Researcher: The target is an HK97 gp10 family phage protein from Rhodospirillales, possibly just one domain: MSTLTKLKLANASRKPVEETPEERMRNRMVVHLTEQLEMATALTEGRPYKATRTVREKGEGGTTVTVEREKRLRPWYWHDLTGKWFIELRYANTVLALGKDQNAIEIGTKDKLVPTIQTAIDAVKAGELDAAMKAALAARKKPGKSA

The starting minibinder is: SRLEEEFVSLMFDYMDEKGVDVDVDYDMLLRLYREYRKRNPSGEVDKETVLDDLIDIVSRLSREPGSGFEYYDLEETDQLGRIFYEVLFELASR

Predicted starting complex, target first:
């Protein structure tokens, strides 16, 4: 035991480093934007987009089974009658407020769709959308517009 | 109803406490609660029954465009279901 006295002994635990709330928020947003990017890329290349998801469903006899189903992604982007493109960003099923009376990004022409989504991903990673995403998290706790 | 509002509020409180960030909003939770209560108007809260019913309800709602559940996978449904059960159990205990 005399050799151990040369060492600094401690009471420590080995815990994995957890994501901060901000890192978790950004990572989830990047996942969703990457899905939009992949879907938009397929659109601009003129090919079908296909994605799947793993779900649980009631099988024959009422037992629960795990199956793969088509993942139907809602595009965040659209174009108007003049052919001008727009995208709204969403987090927690809520449209982000990007500024005063600014709920969307004007993309312009279709060839700018993919680059615009990539720019949005970069902005998320840089923390530029943190405040908007936090506001969306607060907004989701309130009822939406009723019919 | 006030019970429905309390349920939704507790769901978000539990999600915040546990660090669970399922992609869900107020109206989605209210709809889940109402669909669940149609199947289970009252009585004791059984975890297996809650999870089984939620799997079916979420699966059905995932086929409705604009429901918000069309993106849900196994992990999100499981996370939501566990919190759903805990909140139902808490309300039943009051």
């Amino acid at each position: 035991m005399s050799t151990l006295t040369k060492l600094k002994l401690a009471n420590a635990s080995r815990k994995p480093v957890e994501e901060t709330p901000e890192e978790r928020m950004r990572n989830r947003m990047v996942v969703h934007l990457t899905e939009q990017l992949e879907m938009a890329t397929a659109l601009t290349e003129g090919r079908p987009y296909k994605a799947t998801r793993t779900v649980r469903e009631k099988g024959e006899g009422g037992t629960t089974v795990t199956v793969e189903r088509e993942k139907r992604l809602r595009p965040w982007y659209w174009h108007d009658l003049t052919g001008k493109w727009f995208i709204e960003l969403r987090y927690a099923n809520t449209v982000l407020a990007l500024g005063k009376d600014q709920n969307a990004i004007e993309i312009g022409t279709k060839d700018k769709l993919v680059p615009t989504i990539q720019t949005a991903i970069d902005a998320v990673k840089a923390g530029e959308l943190d405040a908007a995403m936090k506001a969306a998290l607060a907004a989701r706790k309130k009822p939406g517009k009723s019919a | 109803s006030r019970l429905e509002e309390e349920f939704v509020s507790l769901m978000f409180d539990y999600m915040d406490e546990k660090g669970v960030d399922v992609d869900v909003d107020y109206d989605m939770l209210l709809r889940l609660y109402r669909e669940y209560r149609k199947r289970n108007p009252s009585g004791e809260v059984d975890k297996e029954t809650v999870l089984d019913d939620l799997i079916d309800i979420v699966s059905r709602l995932s086929r409705e465009p604009g429901s918000g559940f069309e993106y849900y996978d196994l992990e999100e449904t499981d996370q939501l279901g566990r919190i759903f059960y805990e909140v139902l159990f808490e309300l039943a205990s009051r």

Modeller: All structures and outcomes here are computer predictions, not laboratory measurements.

Researcher: Would S62E be a step backward for this binder?

Modeller: No, more like standing still in the predictions. In the binder's third helix, Ser62 hydrogen-bonds to target Arg53. Glu62 makes that a salt bridge and adds a backbone hydrogen bond to target Arg72, but sits near the target's Glu57. Attraction and repulsion may cancel, and the starting design remains the current lead.

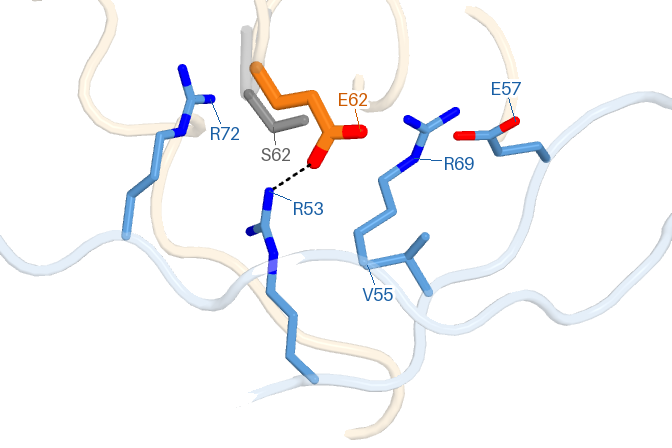
S62E near target Arg53, Glu57 and Arg72, with the old side chain gray, the new one orange and target residues blue. Only one of the repeated predictions is pictured each time, with dashes for its possible hydrogen bonds; some don't hold up in repeat predictions, and the text doesn't count them.

Researcher: Would F12Y/D16P/D78I be worth keeping?

Modeller: No, predicted binding collapses. In the binder's first helix, Phe12 rests against target Arg140 and Lys141, and Asp16 pairs with that lysine. In its fourth, Asp78 pairs with target Arg56. The mutant has no reliable placement, but removing two salt bridges and putting proline in a helix are plausible causes.

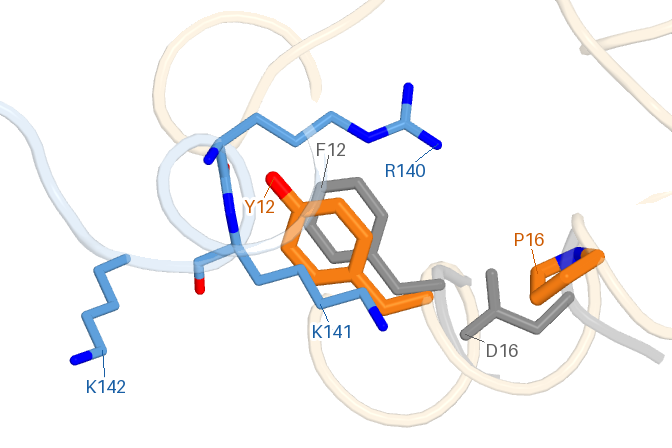
F12Y and D16P, overlaid on the earlier design's pose, beside target Arg140, Lys141 and Lys142.

Researcher: Is F12H alone harmful or helpful to the complex?

Modeller: Very harmful, as modelled. The binder's His12 still lies against target Arg140 and Lys141, so the contacts don't explain it. Perhaps their long side chains are better served by phenylalanine's larger, nonpolar ring.

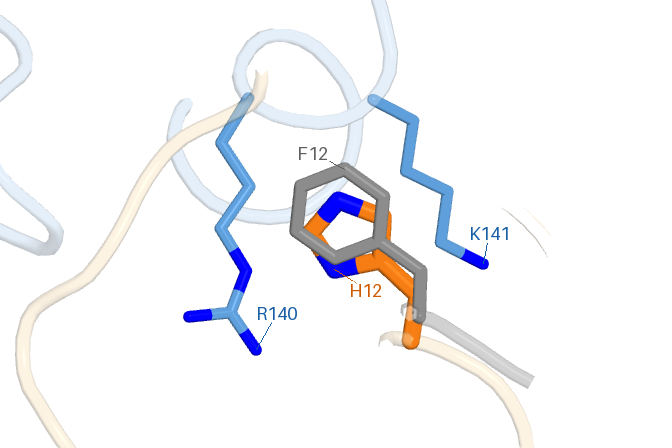
F12H beside target Arg140 and Lys141.

Researcher: Is F12W/D25E a stronger binder than the current lead, or a weaker one?

Modeller: Far weaker by prediction, with no trustworthy bound arrangement. Binder Asp25, in a loop, originally hydrogen-bonds to target Asn93 and touches Arg140. Both mutations enlarge side chains beside that arginine, so crowding is possible, though neither can be blamed individually.

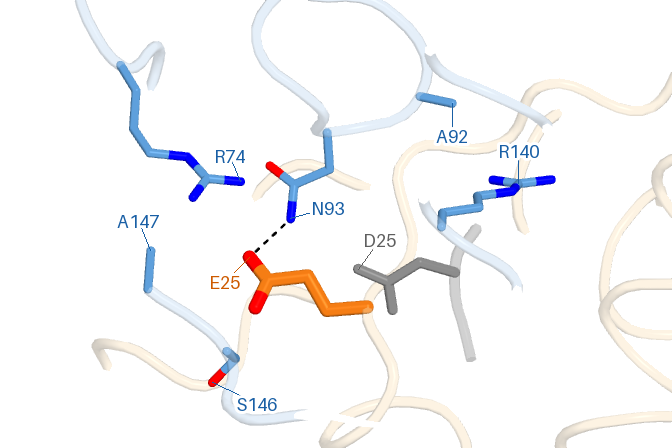
D25E near target Ala92, Asn93 and Arg140.

Researcher: True or false: S59N/E76D weakens binding.

Modeller: False, predicted binding strengthens, and this becomes the current lead. Ser59, in the binder's third helix, only grazes target Arg56 and Glu57, whereas Asn59 reaches the backbone of Arg56 with a hydrogen bond. Binder Asp76 keeps glutamate's salt bridge to target Arg28 using a shorter, less flexible side chain. Either change could contribute.

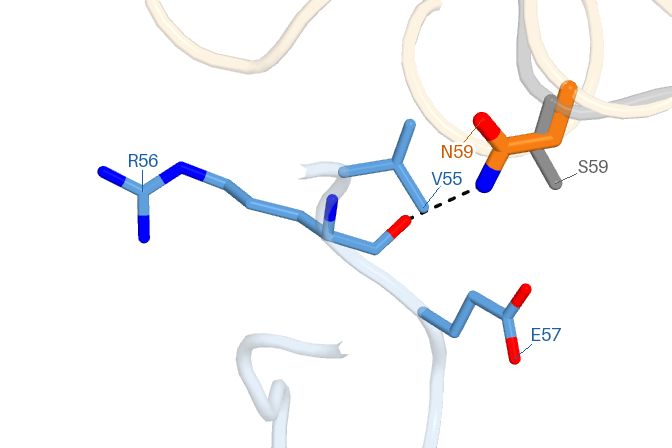
S59N beside target Val55, Arg56 and Glu57.

Researcher: Would V24I/D25G/R94Q set the binder back?

Modeller: No, it is a predicted step forward, and all three mutations join the current lead. Binder Ile24 retains valine's backbone hydrogen bond to target Arg140. Gly25 gives up aspartate's hydrogen bond to target Asn93, and the binder's terminal residue 94 has no lasting contact either way. Binder Asp21 also loses a backbone hydrogen bond to target Arg28. The contacts hardly explain the gain, though glycine might let the loop settle more comfortably.

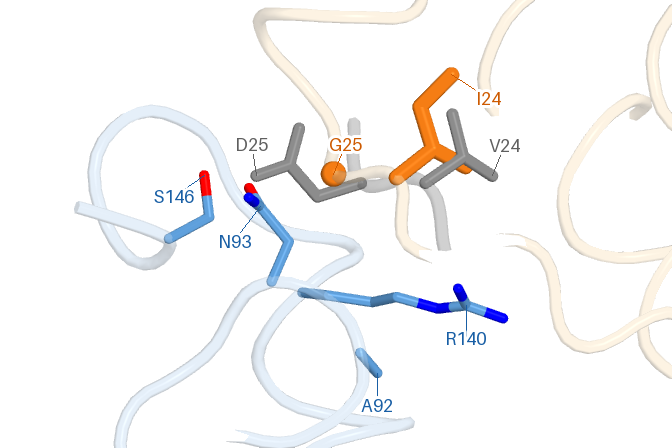
V24I and D25G near target Ala92, Asn93 and Arg140.

Researcher: If L74V were adopted, would it be worth keeping?

Modeller: No, computed binding declines. Leu74, in the binder's fourth helix, leans on target Thr54, and their backbones hydrogen-bond. Val74 preserves both interactions and also touches target Val55 and Arg56. More contacts need not mean a better fit, and valine's branching close to the backbone may suit this helix poorly.

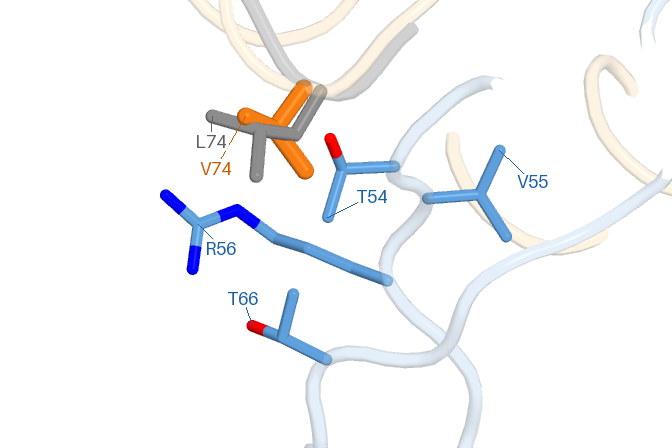
L74V beside target Thr54, Val55 and Arg56.

Researcher: Does F12Y/D21A/D52G help or harm the complex?

Modeller: It harms predicted binding. Binder Tyr12 keeps the ring contacts and adds a hydrogen bond to target Arg140's backbone. However, Ala21 removes a negative charge beside target Arg24 and Arg28, despite making a backbone hydrogen bond to the latter, and Gly52 drops a salt bridge to target Lys58. Binder Tyr26 also loses its backbone bond to Arg140, and binder Ser62 and Glu70 release target Arg53. These losses may outweigh the gains.

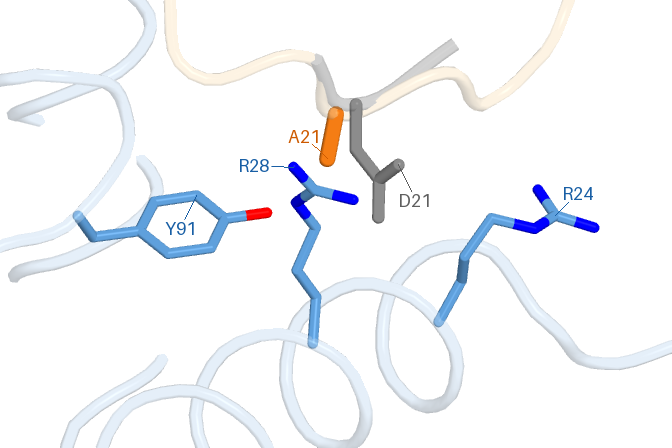
D21A near target Arg24, Arg28 and Tyr91.

Researcher: Which describes D21W/Y72F/D76P better, stronger or weaker?

Modeller: Weaker, the model says. Binder Trp21 spreads over target Arg28, His32 and Tyr91. Pro76 exchanges the Arg28 salt bridge for contact with target Val55 and Arg56, and the backbone bond at binder position 72 moves from target Arg53 to Arg72. Extra packing probably cannot replace two acids near Arg28. The current lead stays.

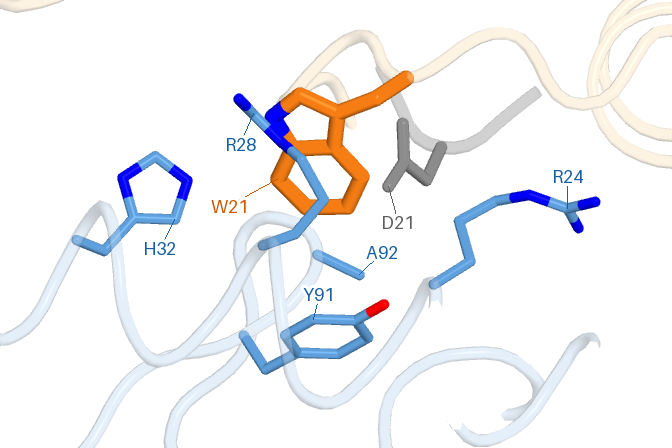
D21W among target Arg24, Arg28, His32 and Tyr91.

Researcher: True or false: I24V/N59S/D76E loosens the complex.

Modeller: True, predicted binding is much weaker with these three reversions. Binder Val24 keeps the backbone bond to target Arg140, but Ser59 bonds to target Glu57 instead of Arg56's backbone, and Glu76 no longer holds target Arg28. That supports keeping Ile24, Asn59 and Asp76 as a set, without ranking them.

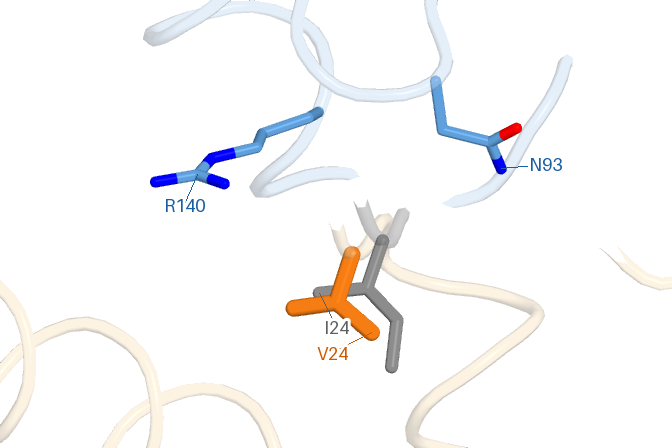
I24V near target Asn93 and Arg140.

Researcher: Would M28S/D52Y be a step backward?

Modeller: Yes, a large one in the predictions. Met28, in the binder's second helix, rests on target Asn93, which serine scarcely reaches. Binder Tyr52 touches target Lys58, Gly62 and Thr64 but cannot make aspartate's salt bridge to the lysine, and binder Arg39 now sits near that same positive charge. Lost packing and poorer charge matching could both matter.

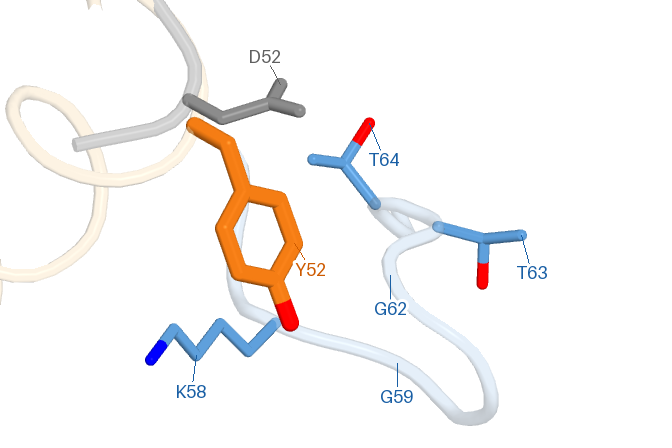
D52Y near target Lys58, Gly62 and Thr64.

Researcher: Is Y72F/D76E worth adopting?

Modeller: No, binding is expected to decline. Binder Phe72 keeps tyrosine's backbone bond to target Arg53, and Glu76 still pairs with target Arg28. Binder Glu70 does lose its backbone bond to Arg53, as in the other mutant containing Y72F. The tyrosine hydroxyl may help organize this loop, but both mutants also change position 76.

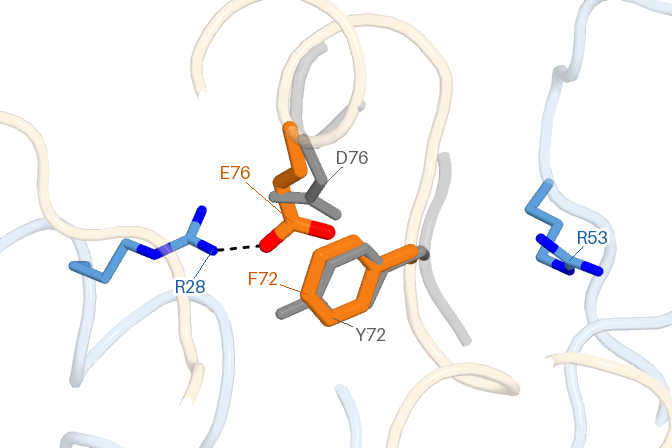
Y72F and D76E with target Arg53 and Arg28.

Researcher: Is Y71E harmful or helpful?

Modeller: Helpful by prediction, making it the current lead. In the binder's loop, Tyr71 lies against target Lys71 and Leu73. Glu71 keeps both contacts and hydrogen-bonds to the backbone of target Arg74. It approaches the target's Glu35, but this lysine- and arginine-rich stretch probably favors an acid enough to offset the repulsion.

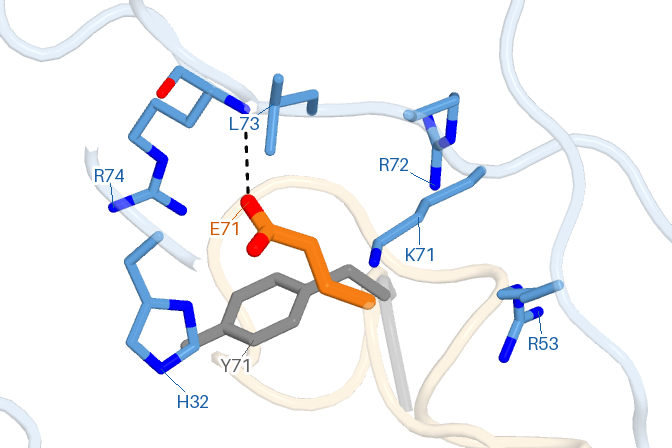
Y71E beside target Lys71, Arg72, Leu73 and Arg74.

Researcher: Does E70Y/E71F bind more strongly or more weakly?

Modeller: Much more weakly, as computed. Binder Glu70 provides a salt bridge to target Arg74 and a backbone bond to Arg53, while Tyr70 merely rests on target Arg72. Binder Phe71 still touches target Lys71 and Leu73 but loses the bond to Arg74's backbone. This again suggests the patch prefers acids to rings.

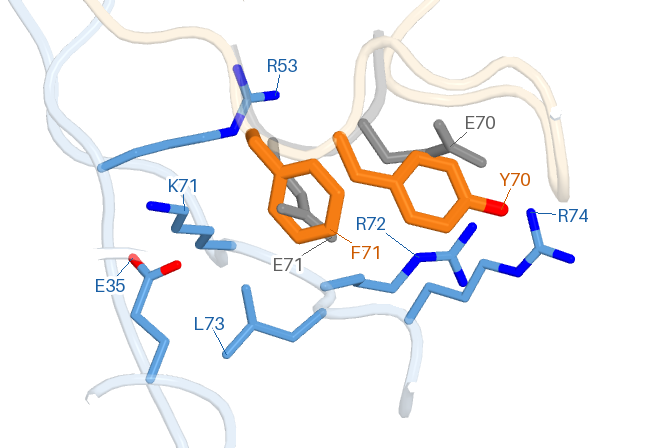
E70Y and E71F near target Arg53, Lys71, Arg72, Leu73 and Arg74.

Researcher: True or false: I24L makes a weaker binder.

Modeller: True, in the model. Binder Leu24 makes the same backbone bond to target Arg140 as isoleucine, so the contacts leave the decline unexplained. Side-chain shape may influence how the loop sits.

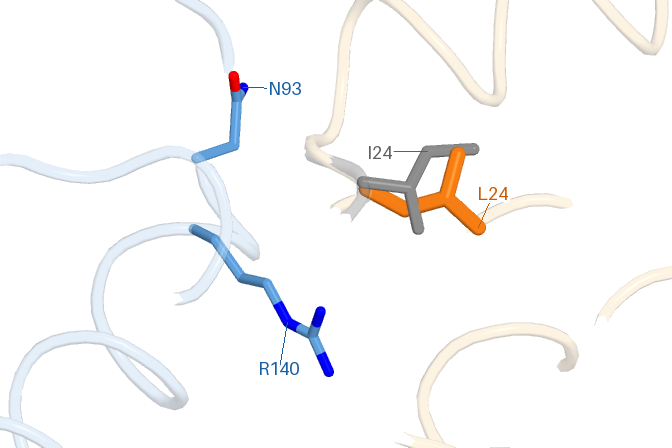
I24L near target Asn93 and Arg140.

Researcher: Which design comes out best overall?

Modeller: The one carrying V24I/D25G/S59N/Y71E/E76D/R94Q. Its interface is confidently modelled, and it is predicted to bind far better than the starting design: SRLEEEFVSLMFDYMDEKGVDVDIGYDMLLRLYREYRKRNPSGEVDKETVLDDLIDIVNRLSREPGSGFEEYDLEDTDQLGRIFYEVLFELASQ

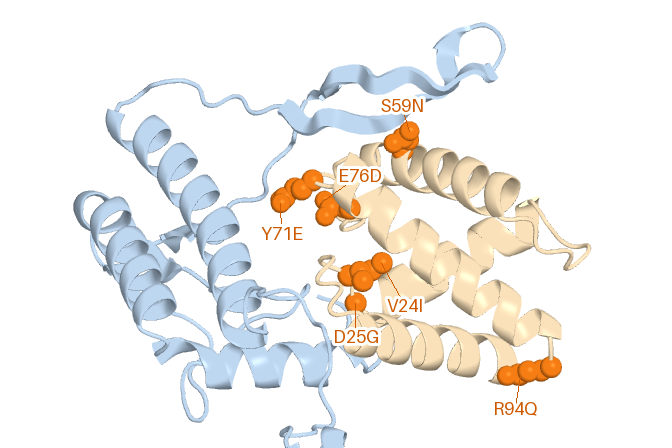
The whole final complex, with the target pale blue, the binder pale orange and side chains that differ from the start as orange spheres.

Researcher: What does this target want from a binder?

Modeller: The predictions favor acids facing its positive surface: binder Asp16 at target Lys141, Asp21 and Asp76 at Arg28, Asp52 near Lys58, Asp78 at Arg56, and Glu70 and Glu71 around Arg74.

They also favor hydrogen bonds involving the backbone. Binder Val22, Ile24 and Tyr26 hold target Arg140, while binder Glu70, Tyr72, Leu74 and Asn59 line the target strand from Arg53 to Arg56. For packing, they prefer Phe12 over histidine, Ile24 over leucine and Leu74 over valine, each tested singly. Asn59, Asp76 and Gly25 have support only in combinations.

Avoid stripping out several acids at once or placing proline in helices, and don't assume an added contact pays: even a new salt bridge, with a like charge nearby, brings no predicted gain at binder position 62.